# Fitting a minibinder to a charged helical surface

The site on tubulin-specific chaperone A from Dimargaritaceae posed a problem of competing with water. Its helices were crowded with acidic and basic side chains, with small nonpolar patches between them. A binder had to cover some of this surface while compensating the charged groups for the water it displaced.

Target sequence: MSLRDLTIKTNTLKRVLNDEQYYLKEAASQRTHIDKLRADGADEYVIRKQVEVLDETLNMLPDSKKRIAKAVEDLKTLMDTHPTTFKGSQELKKAQDVLGSINYDA

Starting minibinder, 81 residues: MSELERRFDEVVRSGSVADLLDFGHEAADYGSETLSLAMLELFLAKIEEMEPKVLSAYLKRQFASIRKWLQLAIAEAKARQ

Predicted complex (target, then binder):
């Protein structure tokens, strides 16, 4: 039980949140690229390969929501089971900031 | 048995790209000592199986990064034997 565990769980949550944003942006970029290829009359094989990459990116999104929920649960459980252990630490501040950044029940 | 060791069988059995990447990053954060040499070698085999199957440059880089970490972790674990 340590500040290291708190840091690792916080980093995990930051990473899975960033990954979801990356996949959303990448899918939009891939759609735009595919639209341009079609408009330019590109070879169908090239277009098909790009659609496969888009499908891969889209498939990562359902898992991202599950991973975020798990990372939030793990971080909150650590904090809740050790209510005074991390008091005043920079690591707790970072954990609270990352949790506060999530708009999951607006 | 560590939380990572307990989750190991599920991650390897699931085969999900996202699960493997999350586990790999978390293992790297905790360090090579959290998994046995046998587990590290099995994880490397799984990463090497999946790496050619991913398509995007992003996923290829993520798998390569985890593979490189595993190679170092295995060397460290062998040095401890």
């Amino acid at each position: 039980m340590s500040l290291r565990d708190l840091t690792i769980k916080t980093n995990t949550l930051k990473r899975v949140l960033n990954d979801e944003q990356y996949y959303l942006k990448e899918a939009a970029s891939q759609r735009t690229h595919i639209d341009k290829l079609r408009a330019d009359g590109a070879d169908e094989y090239v277009i098909r390969k790009q659609v496969e990459v888009l499908d891969e990116t889209l498939n990562m999104l359902p898992d991202s929501k599950k991973r975020i929920a798990k990372a939030v649960e793990d971080l909150k459980t650590l904090m809740d089971t050790h209510p005074t252990t991390f008091k005043g630490s920079q690591e707790l501040k970072k954990a609270q900031d990352v949790l506060g950044s999530i708009n999951y029940d607006a | 048995m560590s939380e990572l060791e307990r989750r190991f069988d599920e991650v390897v059995r699931s085969g999900s790209v996202a699960d493997l990447l999350d586990f790999g990053h978390e293992a790297a954060d905790y360090g090579s000592e959290t998994l046995s040499l046998a587990m590290l070698e099995l994880f490397l085999a799984k990463i090497e199986e999946m790496e050619p199957k991913v398509l995007s440059a992003y996923l290829k880089r993520q798998f390569a990064s985890i593979r490189k970490w595993l190679q170092l972790a295995i060397a460290e674990a062998k040095a401890r034997q």

All structures and outcomes described here were predicted computationally, and none was tested in the laboratory. Each candidate was made from the best design so far, called the template, and compared with it. Mutations always refer to the binder.

## 1. H25Q+Y30S

In the binder's second helix, H25 lay against target R15, while Y30 touched target I8 and made a backbone hydrogen bond to target R4. The candidate scored below the starting template. Q25 still reached R15, but S30 had no lasting contact, and salt bridges to target K9 disappeared. Losing the tyrosine's packing was a plausible cause, although neither mutation was isolated.

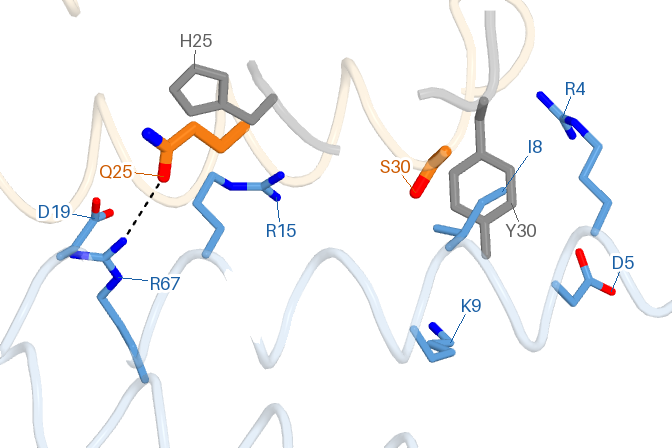
Y30S and H25Q near target R4, I8, K9 and R15, with old side chains in gray, new ones in orange and target residues in blue. Each close-up shows one of several predicted models, with close polar atoms joined by dashes; some don't hold up in repeat predictions, and the text doesn't count them.

## 2. D22F+D29F

Binder D22 formed a salt bridge with target R67 and sat near the like-charged target D19. Binder D29 paired with target R15 and also contacted the target's R4 and I8. Replacing both was predicted to be deleterious. F22 met target T12, V16 and R67, and F29 met target N11, but this packing apparently could not repay the lost salt bridges.

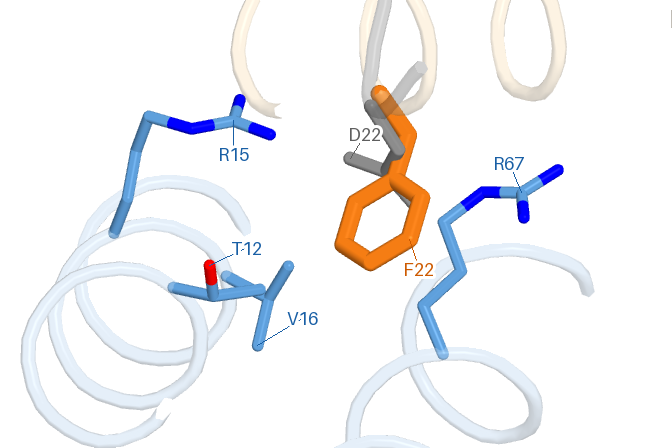
D22F beside target T12, R15, V16 and R67.

## 3. A18W+S56H

Binder A18, in helix 2, touched target R67, and loop residue S56 hydrogen-bonded to target E56. Predicted affinity was lower after these mutations. W18 spread across target D19, Y23, D63 and R67, while H56 turned to target E26 and T57. Binder V17 lost target M60, and binder L55 lost target E52 and V53, suggesting that the added bulk displaced existing contacts.

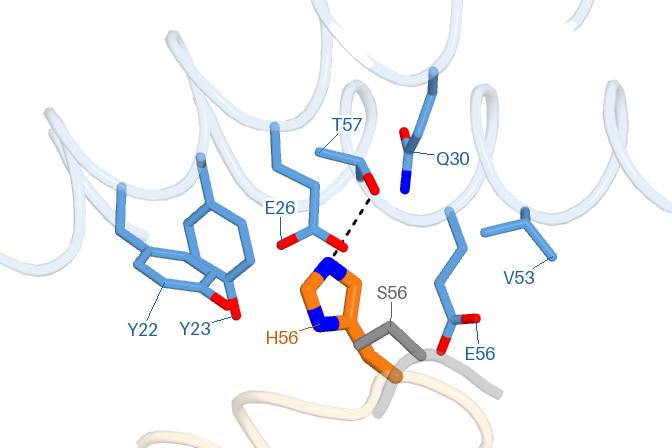
S56H with target E26, E56 and T57.

## 4. Y30W+K53R

Binder Y30 contacted target R4 and I8, whereas K53, in helix 3, only grazed target E56. The pair was predicted to be neutral, so the template stayed. W30 kept the backbone bond and rested against target R4, D5 and I8, while R53 remained peripheral. A larger aromatic ring seemed to fit without an evident advantage.

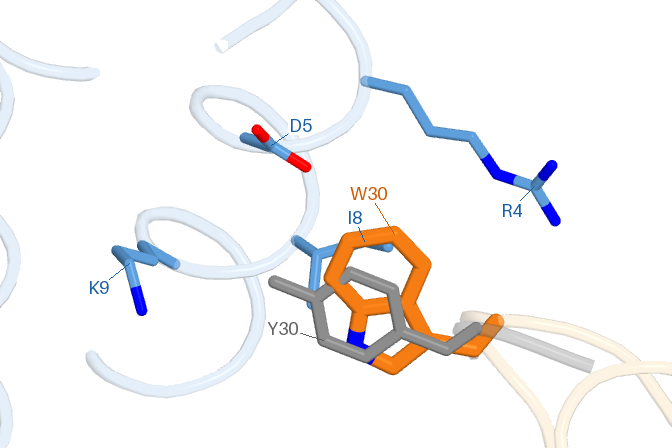
Y30W among target R4, D5, I8 and K9.

## 5. E10G+D29E

Binder E10, in helix 1, had no regular partner on the target, while D29 engaged target R4, I8 and R15. This candidate scored about level with the template and was not retained. G10 stayed out of contact, and E29 traded the R15 salt bridge for a hydrogen bond to target N11, perhaps an even exchange.

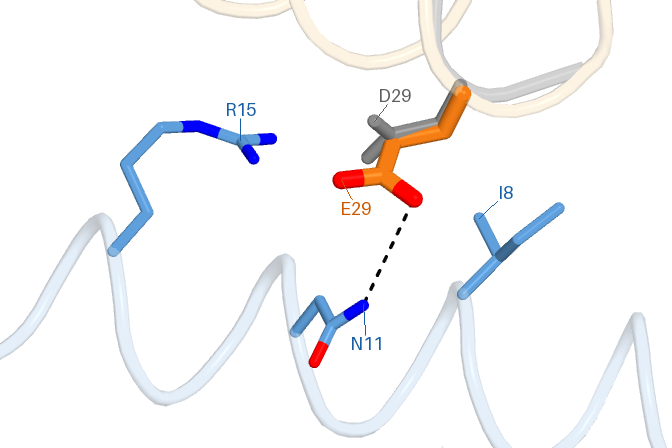
D29E with target I8, N11 and R15.

## 6. V17D+Y30N

Toward opposite ends of helix 2, binder V17 touched target M60 and Y30 engaged target R4 and I8. The mutations were predicted to impair binding. D17 lost the methionine contact and placed a negative charge near target E56, while N30 kept only the backbone bond. Both repulsion and reduced nonpolar packing probably contributed.

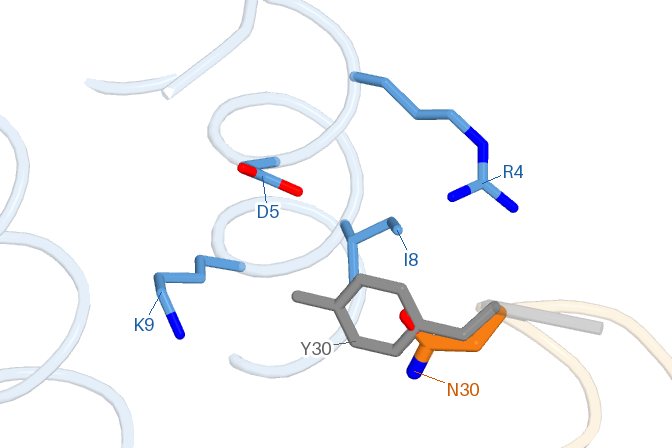
Y30N near target R4, D5, I8 and K9.

## 7. H25F+L59N

Binder H25 rested on target R15, and L59, in helix 4, lay against target E56 and M60. The combination was predicted to improve binding and became the template.

F25 stayed on R15, while N59 hydrogen-bonded to target Y23 and E56. Binder A57 and Y58 gained backbone hydrogen bonds to target E26, although the salt bridges to target K9 were lost. A phenyl ring can lie favorably against arginine, and an amide can satisfy polar groups that leucine merely covers. Either effect, or both, could have explained the gain.

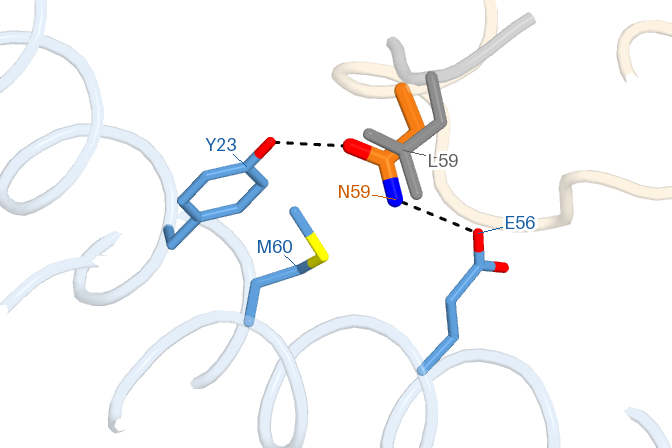
L59N beside target Y23, E56 and M60.

## 8. D29E+Y58H

In the new template, D29 still engaged target R4, I8 and R15, and Y58, in helix 4, contacted target D19, Y22, Y23 and E26. Both mutations together were predicted to be tolerated, but were not carried forward. E29 settled against target I8 and N11. H58 preserved the hydrogen bonds to target D19 and E26 and the contact with the target's tyrosines, which probably made it an adequate substitute.

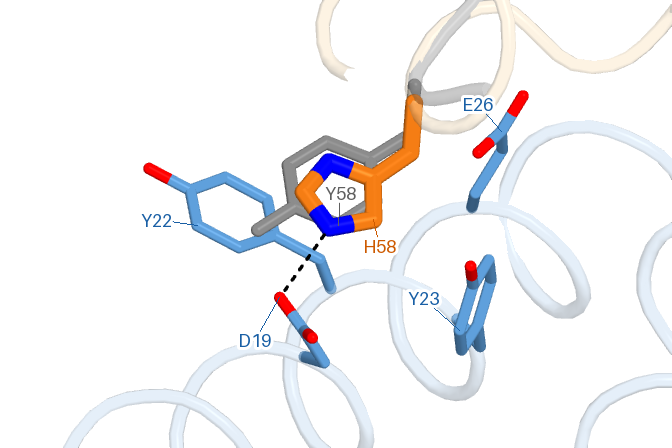
Y58H with target D19, Y22, Y23 and E26.

## 9. D29E+R80A

Binder D29, the partner of target R15, was mutated alongside R80, a helix 4 residue outside the interface. Predicted affinity was essentially unchanged, and the template stood. A80 made no contact, and E29 again hydrogen-bonded to target N11, which may have offset its lost links to target R4 and R15.

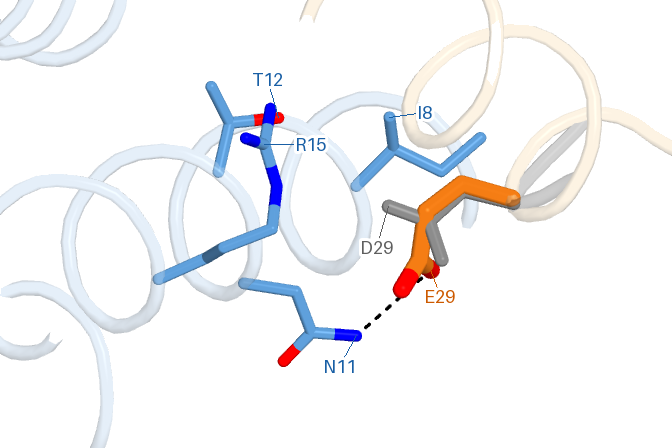
D29E near target I8, N11, T12 and R15.

## 10. A18R+D29S

Binder A18 now touched target M60 and D63, while D29 held target R4, I8 and R15. The result was predicted to be neutral and was not kept. R18 formed a salt bridge with target D19 and bonded to the backbone of target M60, but approached the positive target R67. S29 retained only I8, and binder D22 took up a salt bridge to R15. Gains and losses appeared to cancel.

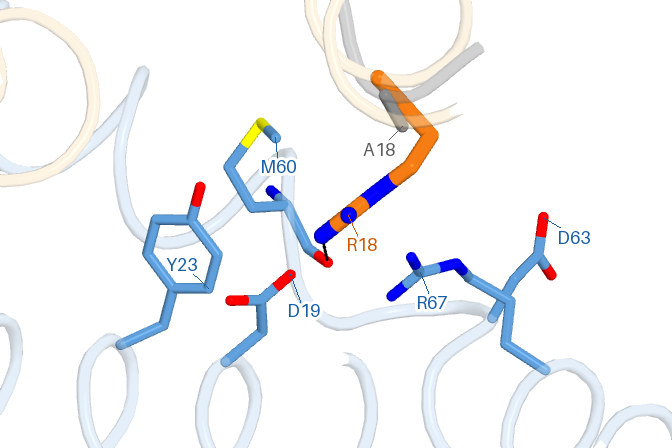
A18R among target D19, M60, D63 and R67.

## 11. F25Q+Y30D

The rings of binder F25 and Y30 lay against target R15 and I8, respectively. With polar residues in their place, the candidate scored below the template. Q25 still touched R15, but D30 made no persistent contact. The resemblance to candidate 1 suggested that at least one of these positions benefited from a ring.

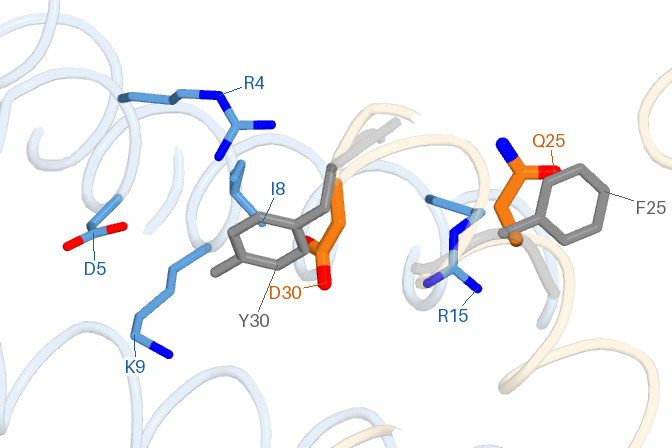
Y30D and F25Q with target R4, D5, I8 and R15.

## 12. L55R+Y58V

Binder L55, in the loop, nestled against target E52, V53 and E56, while Y58 hydrogen-bonded to target D19 and touched target Y22 and Y23. The changes were predicted to be tolerated, leaving the template in place. R55 kept V53 and paired with E52, though near the positive target K49. V58 lost the D19 bond but retained the tyrosine contacts and its backbone bond to target E26, which perhaps mattered more.

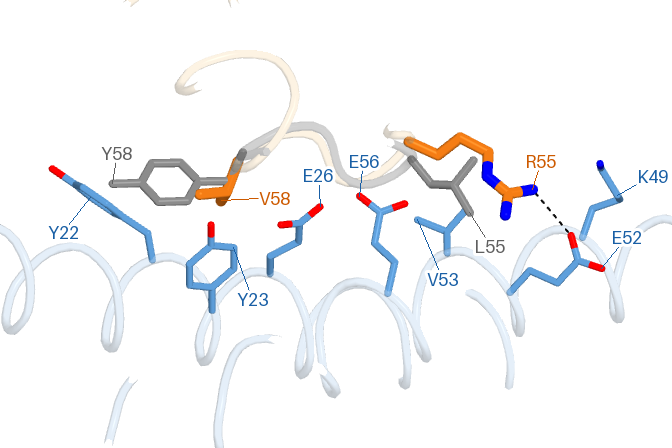
Y58V and L55R near target Y22, Y23, K49, E52 and V53.

## 13. F25E+R61K

Binder F25 covered target R15, and R61, in helix 4, only brushed target Y22. This pair was predicted to be damaging. E25 touched R15 without forming a salt bridge, and K61 had no stable contact. Since R61 had been marginal, losing the phenyl ring was the likelier cause, despite the opposite charges now side by side.

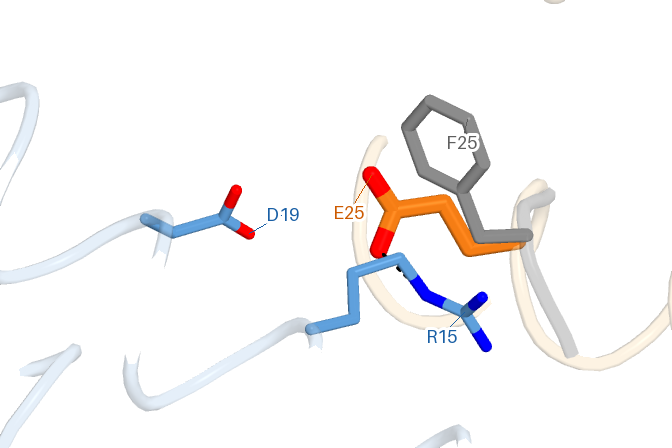
F25E beside target R15 and D19.

## 14. V54D+L55F

In the binder's loop, V54 made slight contact with target E56, while L55 spanned target E52, V53 and E56. Predicted affinity was far lower than the template's. D54 paired with target K49 but sat near the acidic E52. F55 touched only E56 and lost its backbone bond, and binder D29 lost its salt bridge to target R15. The loop probably no longer seated properly, though the blame could not be divided.

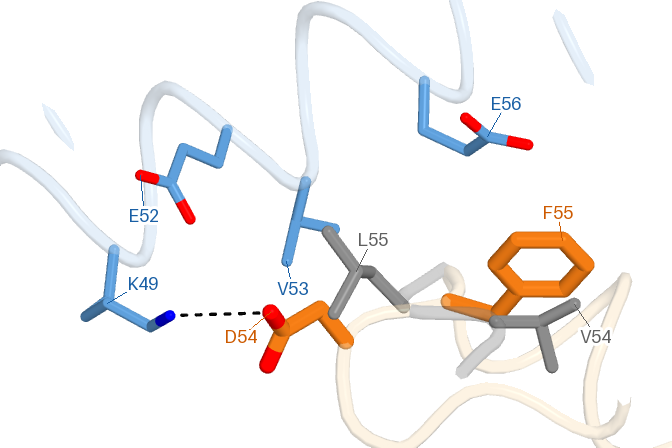
L55F and V54D with target K49, E52, V53 and E56.

## 15. L55K+S56E

Binder L55 and S56 both made backbone hydrogen bonds to target E56, and the leucine also touched target E52 and V53. Their replacement was predicted to impair binding. K55 paired with E52 but left V53. The new glutamate bonded to target Y22 yet lay near target E26, which lost its backbone bonds from binder A57 and Y58. Repulsion plausibly disrupted that network.

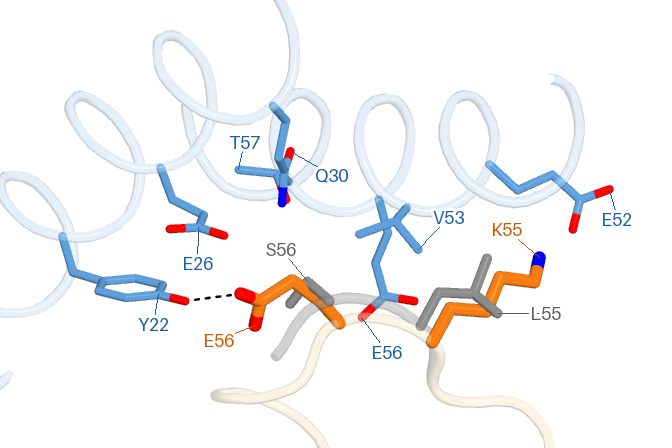
S56E and L55K near target Y22, E26, E52, V53 and E56.

## 16. V17I+P52R

Binder V17 touched target M60, while P52, in helix 3, had no consistent target contact. The candidate scored above the template and replaced it. I17 reached target E56 as well as M60, and binder Q62 gained a hydrogen bond to target Y23. Isoleucine's extra carbon may have improved the fit. Binder R52 remained out of contact, but an effect of removing proline on the nearby loop could not be excluded.

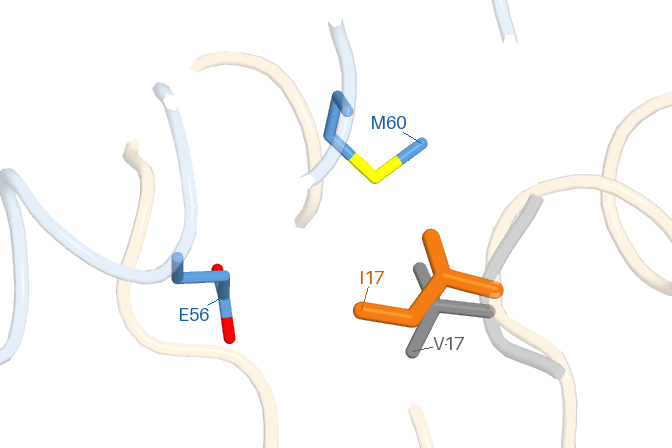
V17I beside target E56 and M60.

## 17. D22V+D29E

Binder D22 and D29 formed salt bridges with target R67 and R15, respectively. Mutating them was predicted to be deleterious. V22 only skimmed target T12, V16 and R67, whereas E29 kept its bridge. Salt bridges to target K9 returned, but binder S56 and A57 lost bonds to target E26. Because D29E had repeatedly appeared in neutral candidates, losing D22 was the more likely cause.

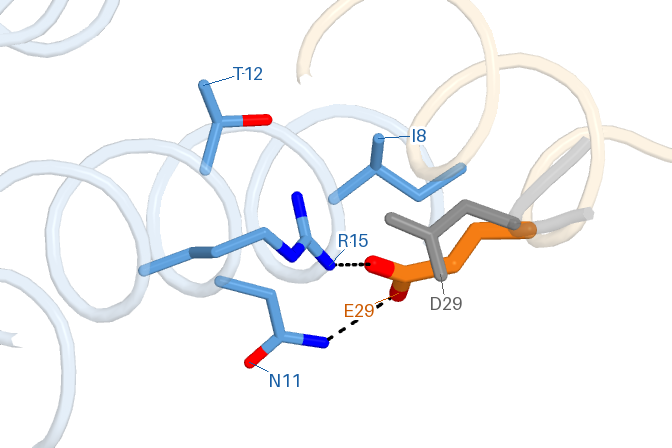
D29E among target I8, N11, T12 and R15.

## 18. D19E+A27S

Binder D19 and A27, both in helix 2, had no sustained contact with the target. The candidate scored about the same as the template, which was kept. Neither new side chain engaged the target, consistent with modest changes outside the interface.

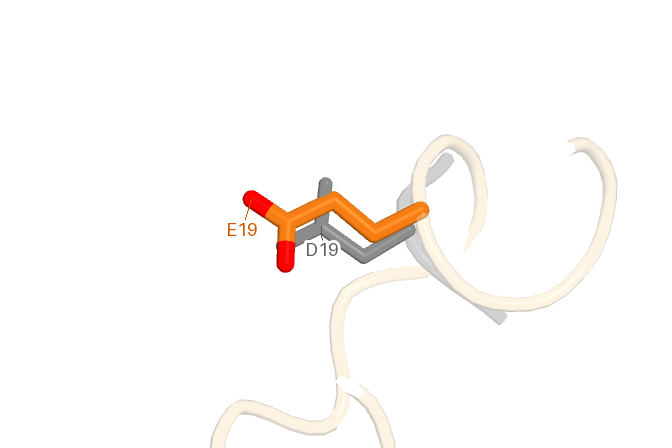
Binder mutation D19E, with no target residue close enough to be drawn.

## What the predictions favored

Candidate 16 was the best design overall. It carried V17I+H25F+P52R+L59N, scored far above the starting design and had a confidently predicted interface.

Final sequence: MSELERRFDEVVRSGSIADLLDFGFEAADYGSETLSLAMLELFLAKIEEMERKVLSAYNKRQFASIRKWLQLAIAEAKARQ

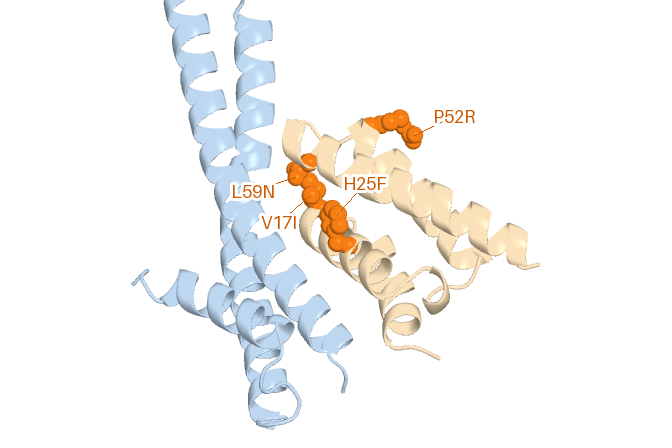
The whole final complex, with the target in pale blue, the binder in pale orange and side chains that differ from the start as orange spheres.

Since mutations came in pairs, preferences at single positions remained inferences. Along binder helix 2, the predictions favored isoleucine at 17 against target M60, aspartate at 22 for target R67, phenylalanine at 25 against target R15, and an aromatic residue at 30 beside target I8. Position 29 accepted aspartate, glutamate or serine, and salt bridges to target K9 appeared dispensable.

In the loop and helix 4, they favored a side chain at 55 that reached target V53, as leucine and arginine did, serine at 56, and asparagine at 59 bonding to target Y23 and E56. Tyrosine, histidine and valine all served at 58 against target Y22 and Y23.

The predictions argued against acids at binder positions 17, 25 and 56, small polar residues at 30, nonpolar replacements at 22, and added bulk at 18 and 56 together. They also argued against loop changes that broke backbone hydrogen bonds to target E26 or E56, most strongly V54D+L55F.